Tuning a minibinder against GTP-dependent dephospho-CoA kinase

The binder covers a largely nonpolar surface formed by the target's first strand and helix, a nearby loop, and the stretch leading into its last helix. The target is GTP-dependent dephospho-CoA kinase from Methanospirillum hungatei JF-1, and the binder has 71 residues and three helices. All structures and binding effects here are computed, and none is an experimental finding.

Target sequence: MRILPARHRQLFKEPFGTLFHSFEEVLKFLPGKTVFSVGDVVTANLLRAGRPPEVAIVDGHTMRQPYPGVNIPEYHQLLVKNPAGGLTEDLIDATQIAASRQGTVIQVEGEEDLAVVPLAMHAPLGTVILYGQPGEGVVLLSITPAMKKRAEELFTCFEEVSTPTAREVFNI

Starting binder: QPRAEAYRNLSPRQQRQLRRNLRRRYGITEASEDELDRVADLLFRGESAAQEYEMLVVELIFRQEARRAAQ

Backbone model:
């Protein structure tokens, strides 16, 4: 799997796209677009507005608290695990599947916020991705060739983690 | 003797040494003894637990770095 090293975390504190301070501000940009959402609050707001996203990535929590009510039971459900600060192969693969088939919810056991990077890499051109920026608002990311290249650059910031042998750790 | 049970069969001294080595290898000095025991147990289960091992290690690294960045 992959980890985001501490030295690169500052890059991810800046909005990857256009920051809006309220959800209502983004609604006018959605007509005629394919919309993907990352995060429970943004997804819930889309549902309340009557504009369900074609793909949603959720973990059932917000600010590390349960967040009930994000449920699209008619969609295909992909269940994956992902630790905070990381990207598992299962989550990366799920973003590729969801971007192509759509009508999909990725249910993440763990943390889902870094999934915006591989989702942007796989999303069709012209897709709009919405994600929450904690304490700041909602980011709107328009998928252009330049934005896909930027997502690929951010993805290179992740480093692989592998499993050592017991001998390597223990000197036996 | 199966490797899957090997960690619990180590002496307390050997378990302490492995915990110290895991702390040093990943720089996870704030990880609890129980958490390091879980990492060690997964390590000894071999390939079938490799993903679970990696997920736990990544979680411990990230949690520690996030706490230090908030200070």
């Amino acid at each position: 799997m992959r980890i985001l090293p501490a030295r690169h975390r500052q890059l991810f504190k800046e909005p990857f796209g256009t920051l809006f301070h309220s959800f209502e501000e983004v609604l006018k940009f959605l007509p005629g677009k394919t919309v993907f959402s990352v995060g429970d609050v943004v997804t819930a707001n889309l549902l309340r507005a009557g504009r369900p996203p074609e793909v949603a990535i959720v973990d059932g929590h917000t600010m590390r608290q349960p967040y009930p009510g994000v449920n699209i039971p008619e969609y295909h459900q992909l269940l994956v695990k992902n630790p905070a600060g990381g990207l598992t192969e299962d989550l990366i693969d799920a973003t590729q599947i969801a971007a192509s088939r759509q009508g999909t919810v990725i249910q993440v056991e763990g943390e889902e916020d870094l999934a915006v990077v591989p989702l942007a890499m796989h999303a069709p051109l012209g897709t709009v991705i919405l994600y929450g920026q904690p304490g700041e608002g909602v980011v709107l990311l328009s998928i252009t060739p330049a934005m896909k290249k930027r997502a690929e650059e951010l993805f290179t910031c992740f480093e692989e983690v592998s499993t050592p042998t017991a001998r390597e750790v223990f000197n036996i | 003797q199966p490797r899957a049970e090997a960690y619990r069969n180590l002496s307390p001294r050997q378990q302490r040494q492995l915990r110290r080595n895991l702390r040093r290898r990943y720089g996870i000095t704030e990880a609890s003894e129980d958490e390091l025991d879980r990492v060690a147990d997964l390590l000894f289960r071999g390939e079938s637990a490799a993903q679970e091992y990696e997920m736990l290690v990544v979680e411990l690294i990230f949690r520690q770095e996030a706490r230090r960045a908030a200070q």

Initially, binder helices 1 and 2 lie against target P164, A166, V169 and F170, while helix 3 runs from target T163 across M1, I3 and P83 to R9. Each mutant adds swaps to the parent, meaning the best binder so far.

Mutant 1. What does A4P+L18F+Y53F do to the starting binder? Prediction: The swaps are tolerated, with about the same score, and the parent stays. In the binder's opening loop, P4 gains a contact with target F170. F18 in helix 1 covers target V169 and F170 as leucine does, and F53 in helix 3 stays against target T163 and P164 without the hydroxyl. Binder A50 loses its backbone hydrogen bond to target T163, so gains and losses may cancel.

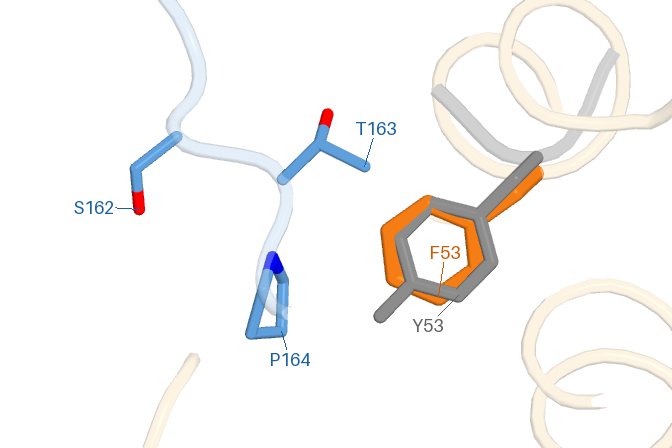
Y53F beside target S162, T163 and P164, with the old side chain gray, the new one orange and target residues blue. Only one of the repeated predictions is pictured each time, with dashes for its possible hydrogen bonds; the description keeps to bonds found in a majority of the models.

Mutant 2. How does Y53L+E65D+A66W, all in helix 3, fare? Prediction: It is far less likely to bind, by the model. In the parent, Y53 rests on target T163 and P164, E65 reaches target A6 and R9, and A66 only grazes that arginine. The mutant cannot be placed reliably, so the lost ring, the shorter acid and the bulky tryptophan all remain possible causes.

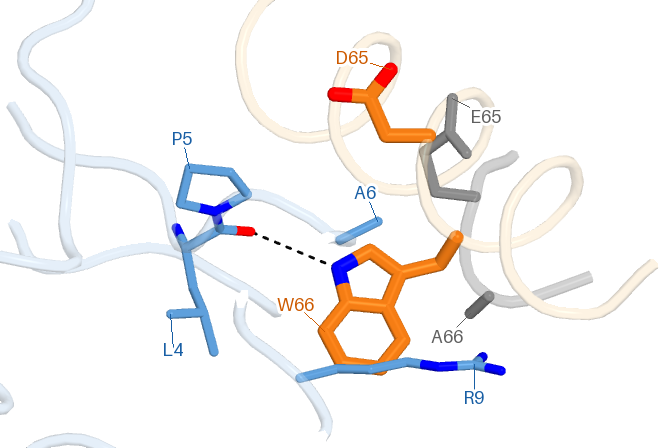
A66W and E65D near target L4, P5, A6 and R9.

Mutant 3. What follows from L43I+E54L+E59L? Prediction: These swaps are expected to reduce affinity greatly, and no dependable complex emerges. The parent's L43, in helix 2, sits against target P164, A166 and V169. Its E54 hydrogen-bonds to target T163 and the backbone of target M1, while its E59 has no regular partner. A leucine side chain cannot make those bonds, and isoleucine branches closer to the backbone, so the swaps at 54 and 43 are both suspects.

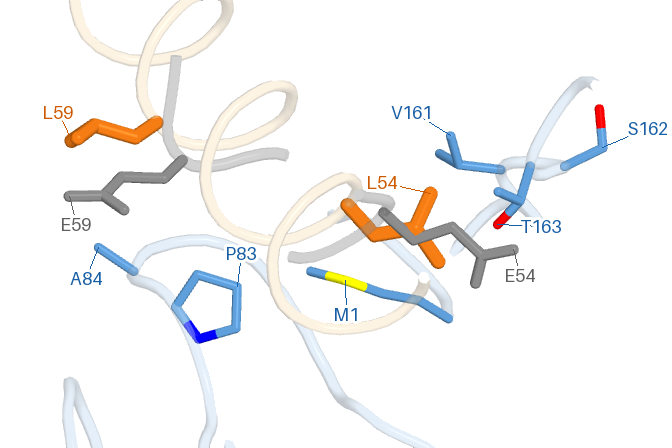
E54L and E59L with target M1, P83, A84 and V161 to T163.

Mutant 4. Does A4P+L43A help or hurt? Prediction: The pair is very damaging, leaving the binder's position uncertain. Alanine lacks the reach that lets binder L43 span target P164, A166 and V169. Since A4P is tolerated within mutant 1, the loss of nonpolar bulk at 43 is the likelier cause.

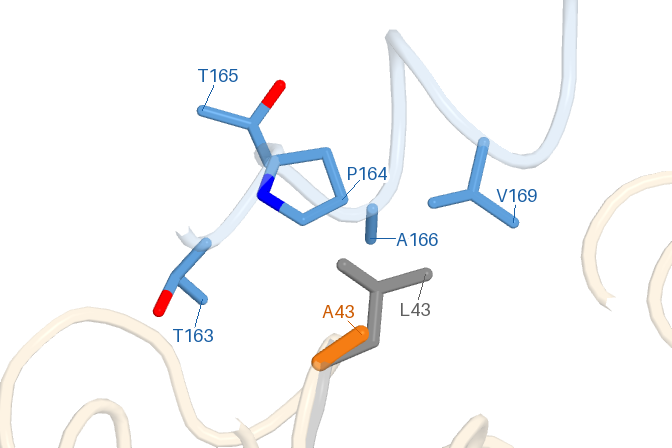
L43A facing target T163 to A166 and V169.

Mutant 5. What about N21W+F44I, in helices 1 and 2? Prediction: Expected affinity is about unchanged, and the parent is kept. Binder W21 trades asparagine's hydrogen bond to the target V169 backbone for packing against target P164 and V169, while binder I44 gives up phenylalanine's contact with target A166. Binder L18 and L22 also leave target V169, so the large ring may replace existing packing more than add to it.

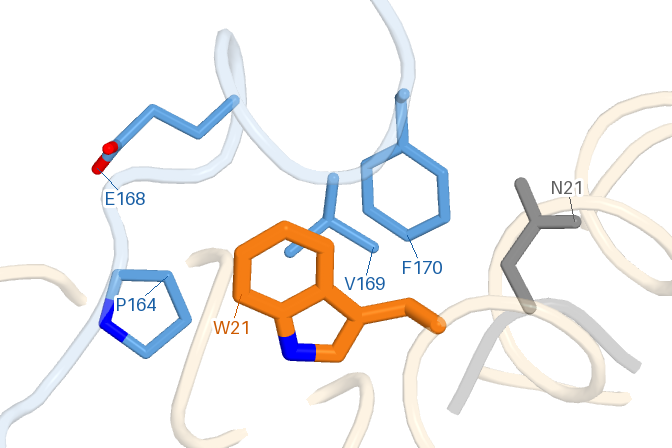
N21W beside target P164, E168, V169 and F170.

Mutant 6. How does Y26M+F62Y compare with the parent? Prediction: It is inferior by the score. Binder Y62 meets target R9, A84 and G85 just as phenylalanine does, and binder M26 settles on target P164, which tyrosine only brushes. Despite new polar contacts elsewhere, binder L43 loses target P164 and binder A50 loses target T163. Poorer seating along this loop may be the cost.

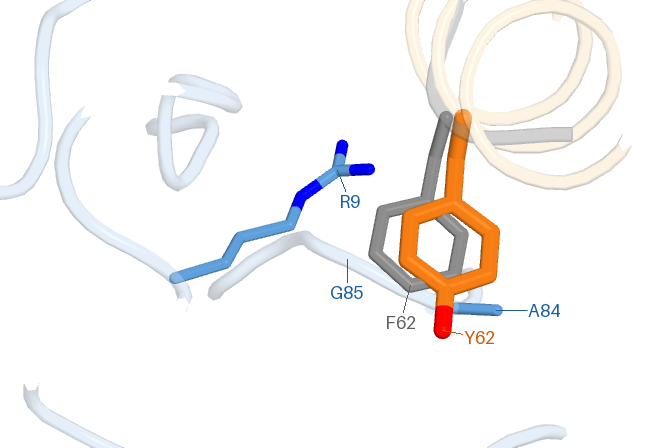
F62Y with target R9, A84 and G85.

Mutant 7. What is the effect of L43S+E59V+F62L? Prediction: The model finds binding far less likely and offers no trustworthy arrangement. Serine puts a small polar group where binder L43 covers nonpolar target P164, A166 and V169, which echoes mutant 4. Removing the binder's F62 ring from target R9, A84 and G85 may also matter, as may valine at 59, a poorer helix former than glutamate.

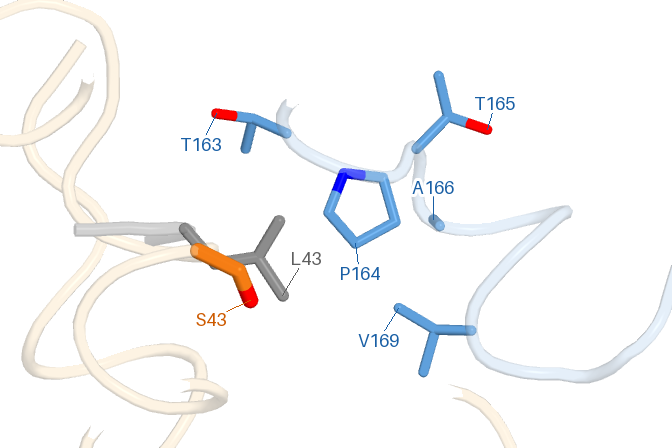
L43S facing target T163 to A166 and V169.

Mutant 8. Where does Y53F+M55I, in helix 3, stand? Prediction: It is slightly superior by the score and becomes the parent. Binder F53 keeps target T163 and P164, and binder I55 keeps target K81, P83 and T88 while dropping methionine's contact with target M1. Binder Y26 gains a hydrogen bond to the target S162 backbone, and binder E59 now touches target P83. These small adjustments may explain the gain, though neither swap is tested alone.

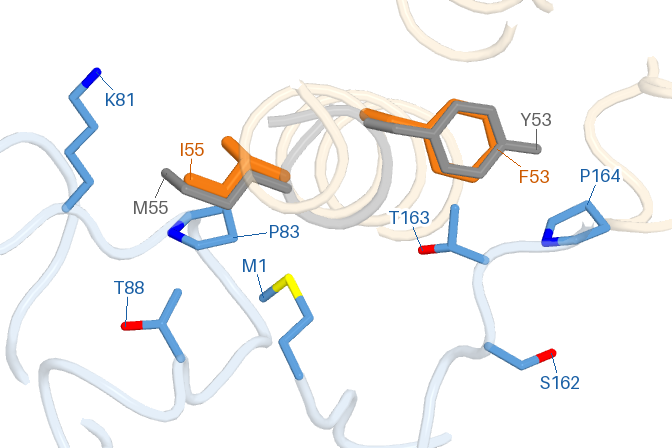
M55I and Y53F among target M1, K81, P83, T88, T163 and P164.

Mutant 9. What happens with N9D+L18F+F62V? Prediction: The mutant is expected to bind more tightly, and all three swaps carry forward. Binder F18 adds target A166 to leucine's V169 and F170. Binder V62 leaves target R9, A84 and G85 for I3, a good nonpolar match, and binder position 9 has no lasting contact before or after. L18F also appears in the neutral mutant 1, where it does not reach A166, so any benefit may depend on its company.

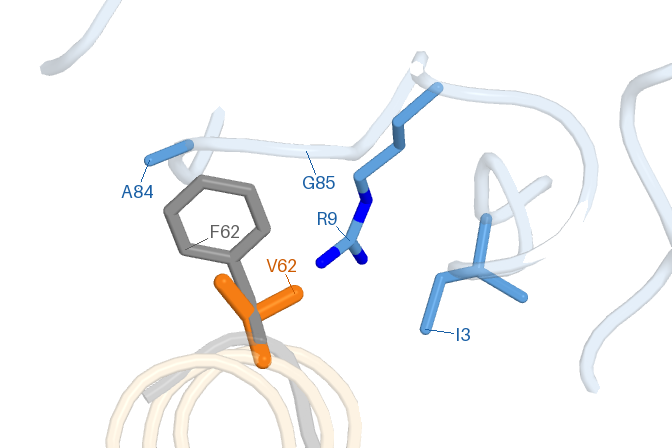
F62V near target I3, R9, A84 and G85.

Mutant 10. How does the parent respond to Q1M+I61M? Prediction: The pair is expected to reduce affinity. The binder's first residue exchanges a hydrogen bond to target N171 for packing against target A166, R167 and F170. In helix 3, M61 still touches target I3, but binder I55 loses target T88 and binder E65 loses its salt bridge to target R9. Flexible methionine may seat this helix less well than isoleucine.

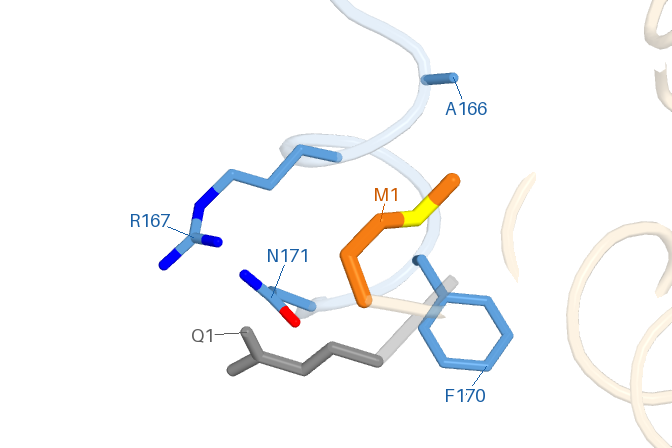
Q1M beside target A166, R167, F170 and N171.

Mutant 11. What does F18T+V62W bring? Prediction: It binds more weakly in the model. The small, polar T18 of the binder retains target F170 but loses A166 and V169. Binder W62 leaves target I3 for R9, A84 and G85, the site that phenylalanine and tyrosine also occupy. Both contacts gained at these positions in mutant 9 are undone, and either loss could contribute.

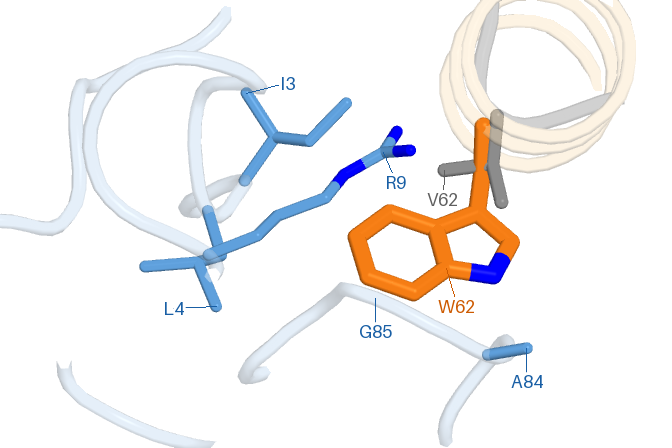
V62W with target I3, L4, R9, A84 and G85.

Mutant 12. And F18L+N21S, both in helix 1? Prediction: This mutant is probably inferior by the score, so the parent stays. Returning to leucine at binder position 18 gives up target A166. Binder S21 preserves the hydrogen bond to the target V169 backbone but no longer reaches target I172. The smaller side chains cover less of the target's end, which would fit a loss.

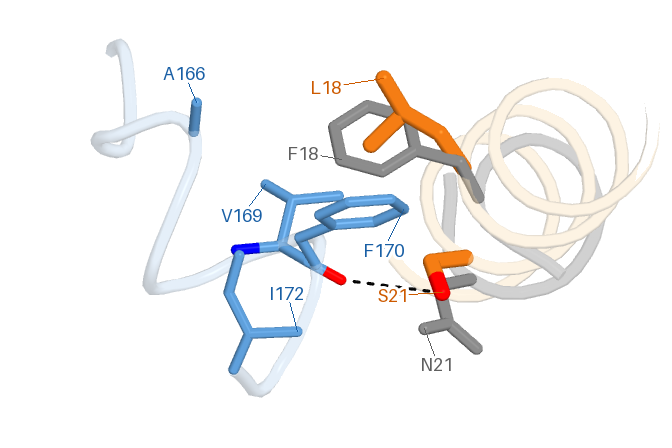
F18L and N21S beside target A166, V169, F170 and I172.

Mutant 13. What comes of E30D+I61R? Prediction: A large drop in affinity is expected. Binder position 30, in a loop, has no stable target contact with either acid. Binder R61 still lies on target I3, but nearby binder V58, V62 and E65 lose target V161, I3 and A6, respectively. A long, charged side chain may unsettle this nonpolar patch, although E30D could also affect the binder's own fold.

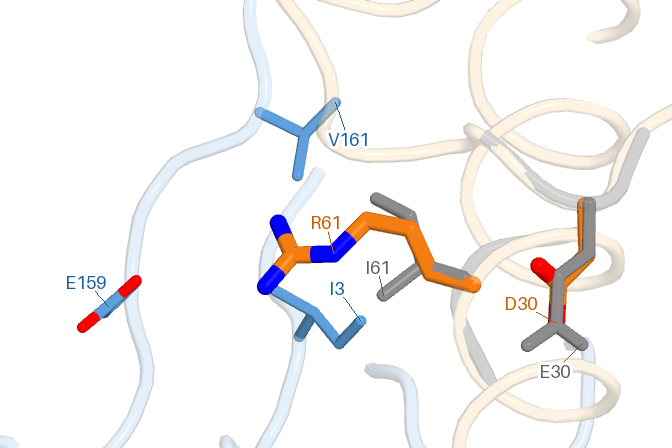
I61R and E30D, shown with target I3, E159 and V161.

Mutant 14. Does R3L+E52D help or hurt? Prediction: It is slightly advantageous and becomes the parent. Neither original residue holds a steady contact. Now L3, in the binder's opening loop, nestles against target A166, R167 and F170, and D52, in helix 3, forms a salt bridge with target K81. Added nonpolar cover and charge pairing are both plausible contributors.

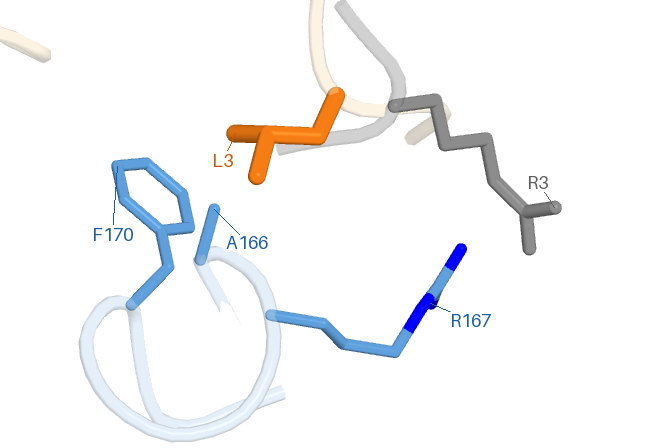
R3L beside target A166, R167 and F170.

Mutant 15. How does E47P+I61R fare? Prediction: It is less likely to bind, by the model. Binder loop position 47 gains no target contact. Binder R61 keeps target I3 and adds a salt bridge to target E159, but the bridge from binder E65 to target R9 disappears. Together with mutant 13, this suggests that arginine suits position 61 poorly even when it finds a charged partner.

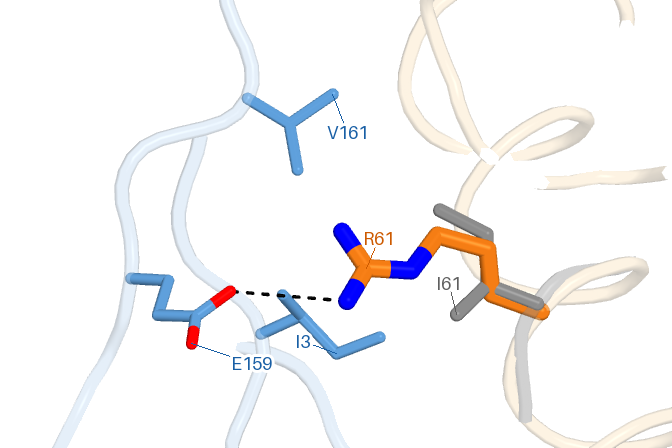
I61R near target I3, E159 and V161.

Mutant 16. What is the result of L3Y+I61M? Prediction: Weaker binding is expected. Binder Y3 loses leucine's hold on target A166, R167 and F170, perhaps because the ring fits poorly there, and binder L43 slips off target A166 and V169. Binder M61 retains target I3, but it also appears in the inferior mutant 10, so either swap could be responsible.

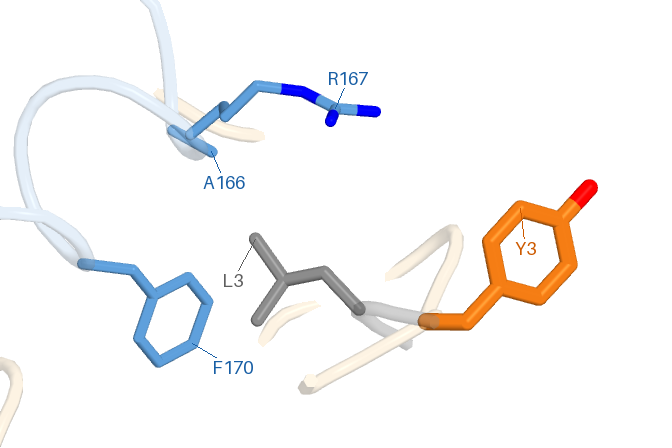
L3Y with target A166, R167 and F170.

Mutant 17. Where does Q17L+L43Y+A50N stand? Prediction: It is far inferior by the score. In the parent, Q17 touches target F170, A50 skims target T163, and L43 fits against target P164, T165, A166 and V169. Tyrosine may be too large for that last site, but the mutant's placement is too uncertain for contacts to explain the result.

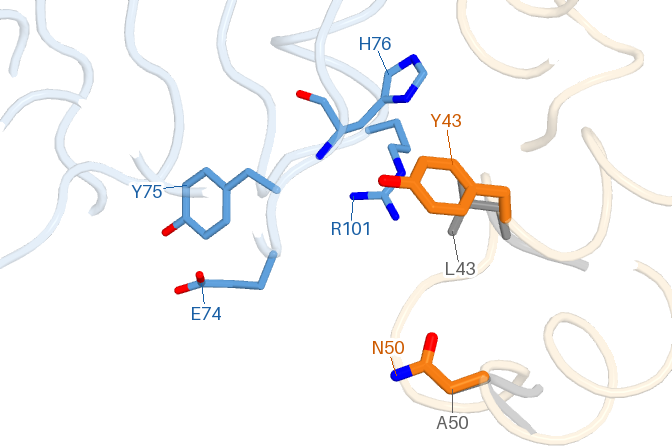
L43Y and A50N, with the parent overlaid on the mutant's pose, near target E74, Y75, H76 and R101.

The best design is mutant 14, which carries R3L+N9D+L18F+E52D+Y53F+M55I+F62V relative to the start. It is far superior to the starting binder by the score, and its interface is predicted with moderate confidence.

Final binder: QPLAEAYRDLSPRQQRQFRRNLRRRYGITEASEDELDRVADLLFRGESAAQDFEILVVELIVRQEARRAAQ

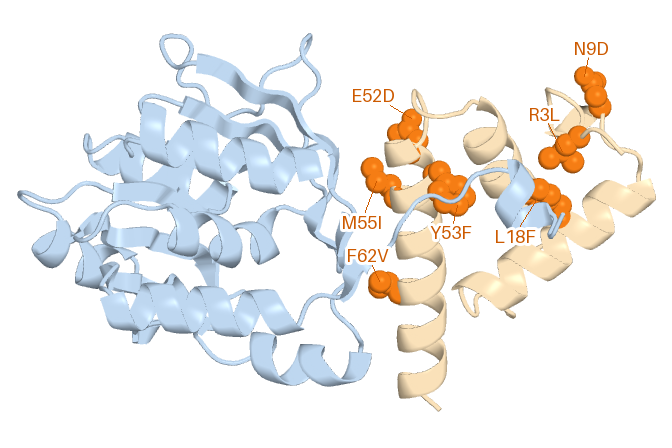
The final complex, with the target pale blue, the binder pale orange and side chains that differ from the start as orange spheres.

What does this target want from a binder? Because swaps always come in groups, preferences at single positions are inferences. Over target P164 to F170, the predictions favor fitted nonpolar cover from binder L3, F18, L43 and F53. Across target M1, I3 and P83, they favor branched aliphatic side chains on helix 3: I55, V58, I61 and V62. Polar links complete the interface, with hydrogen bonds from binder E54 to target M1 and T163, and salt bridges from binder D52 and E65 to target K81 and R9, respectively.

The predictions argue most consistently against replacing binder L43, since every mutant with isoleucine, alanine, serine or tyrosine there falls far behind. They also disfavor methionine or arginine at binder position 61 and, more tentatively, tyrosine at 3, a small polar residue at 18, a nonpolar one at 54 and a large ring at 62.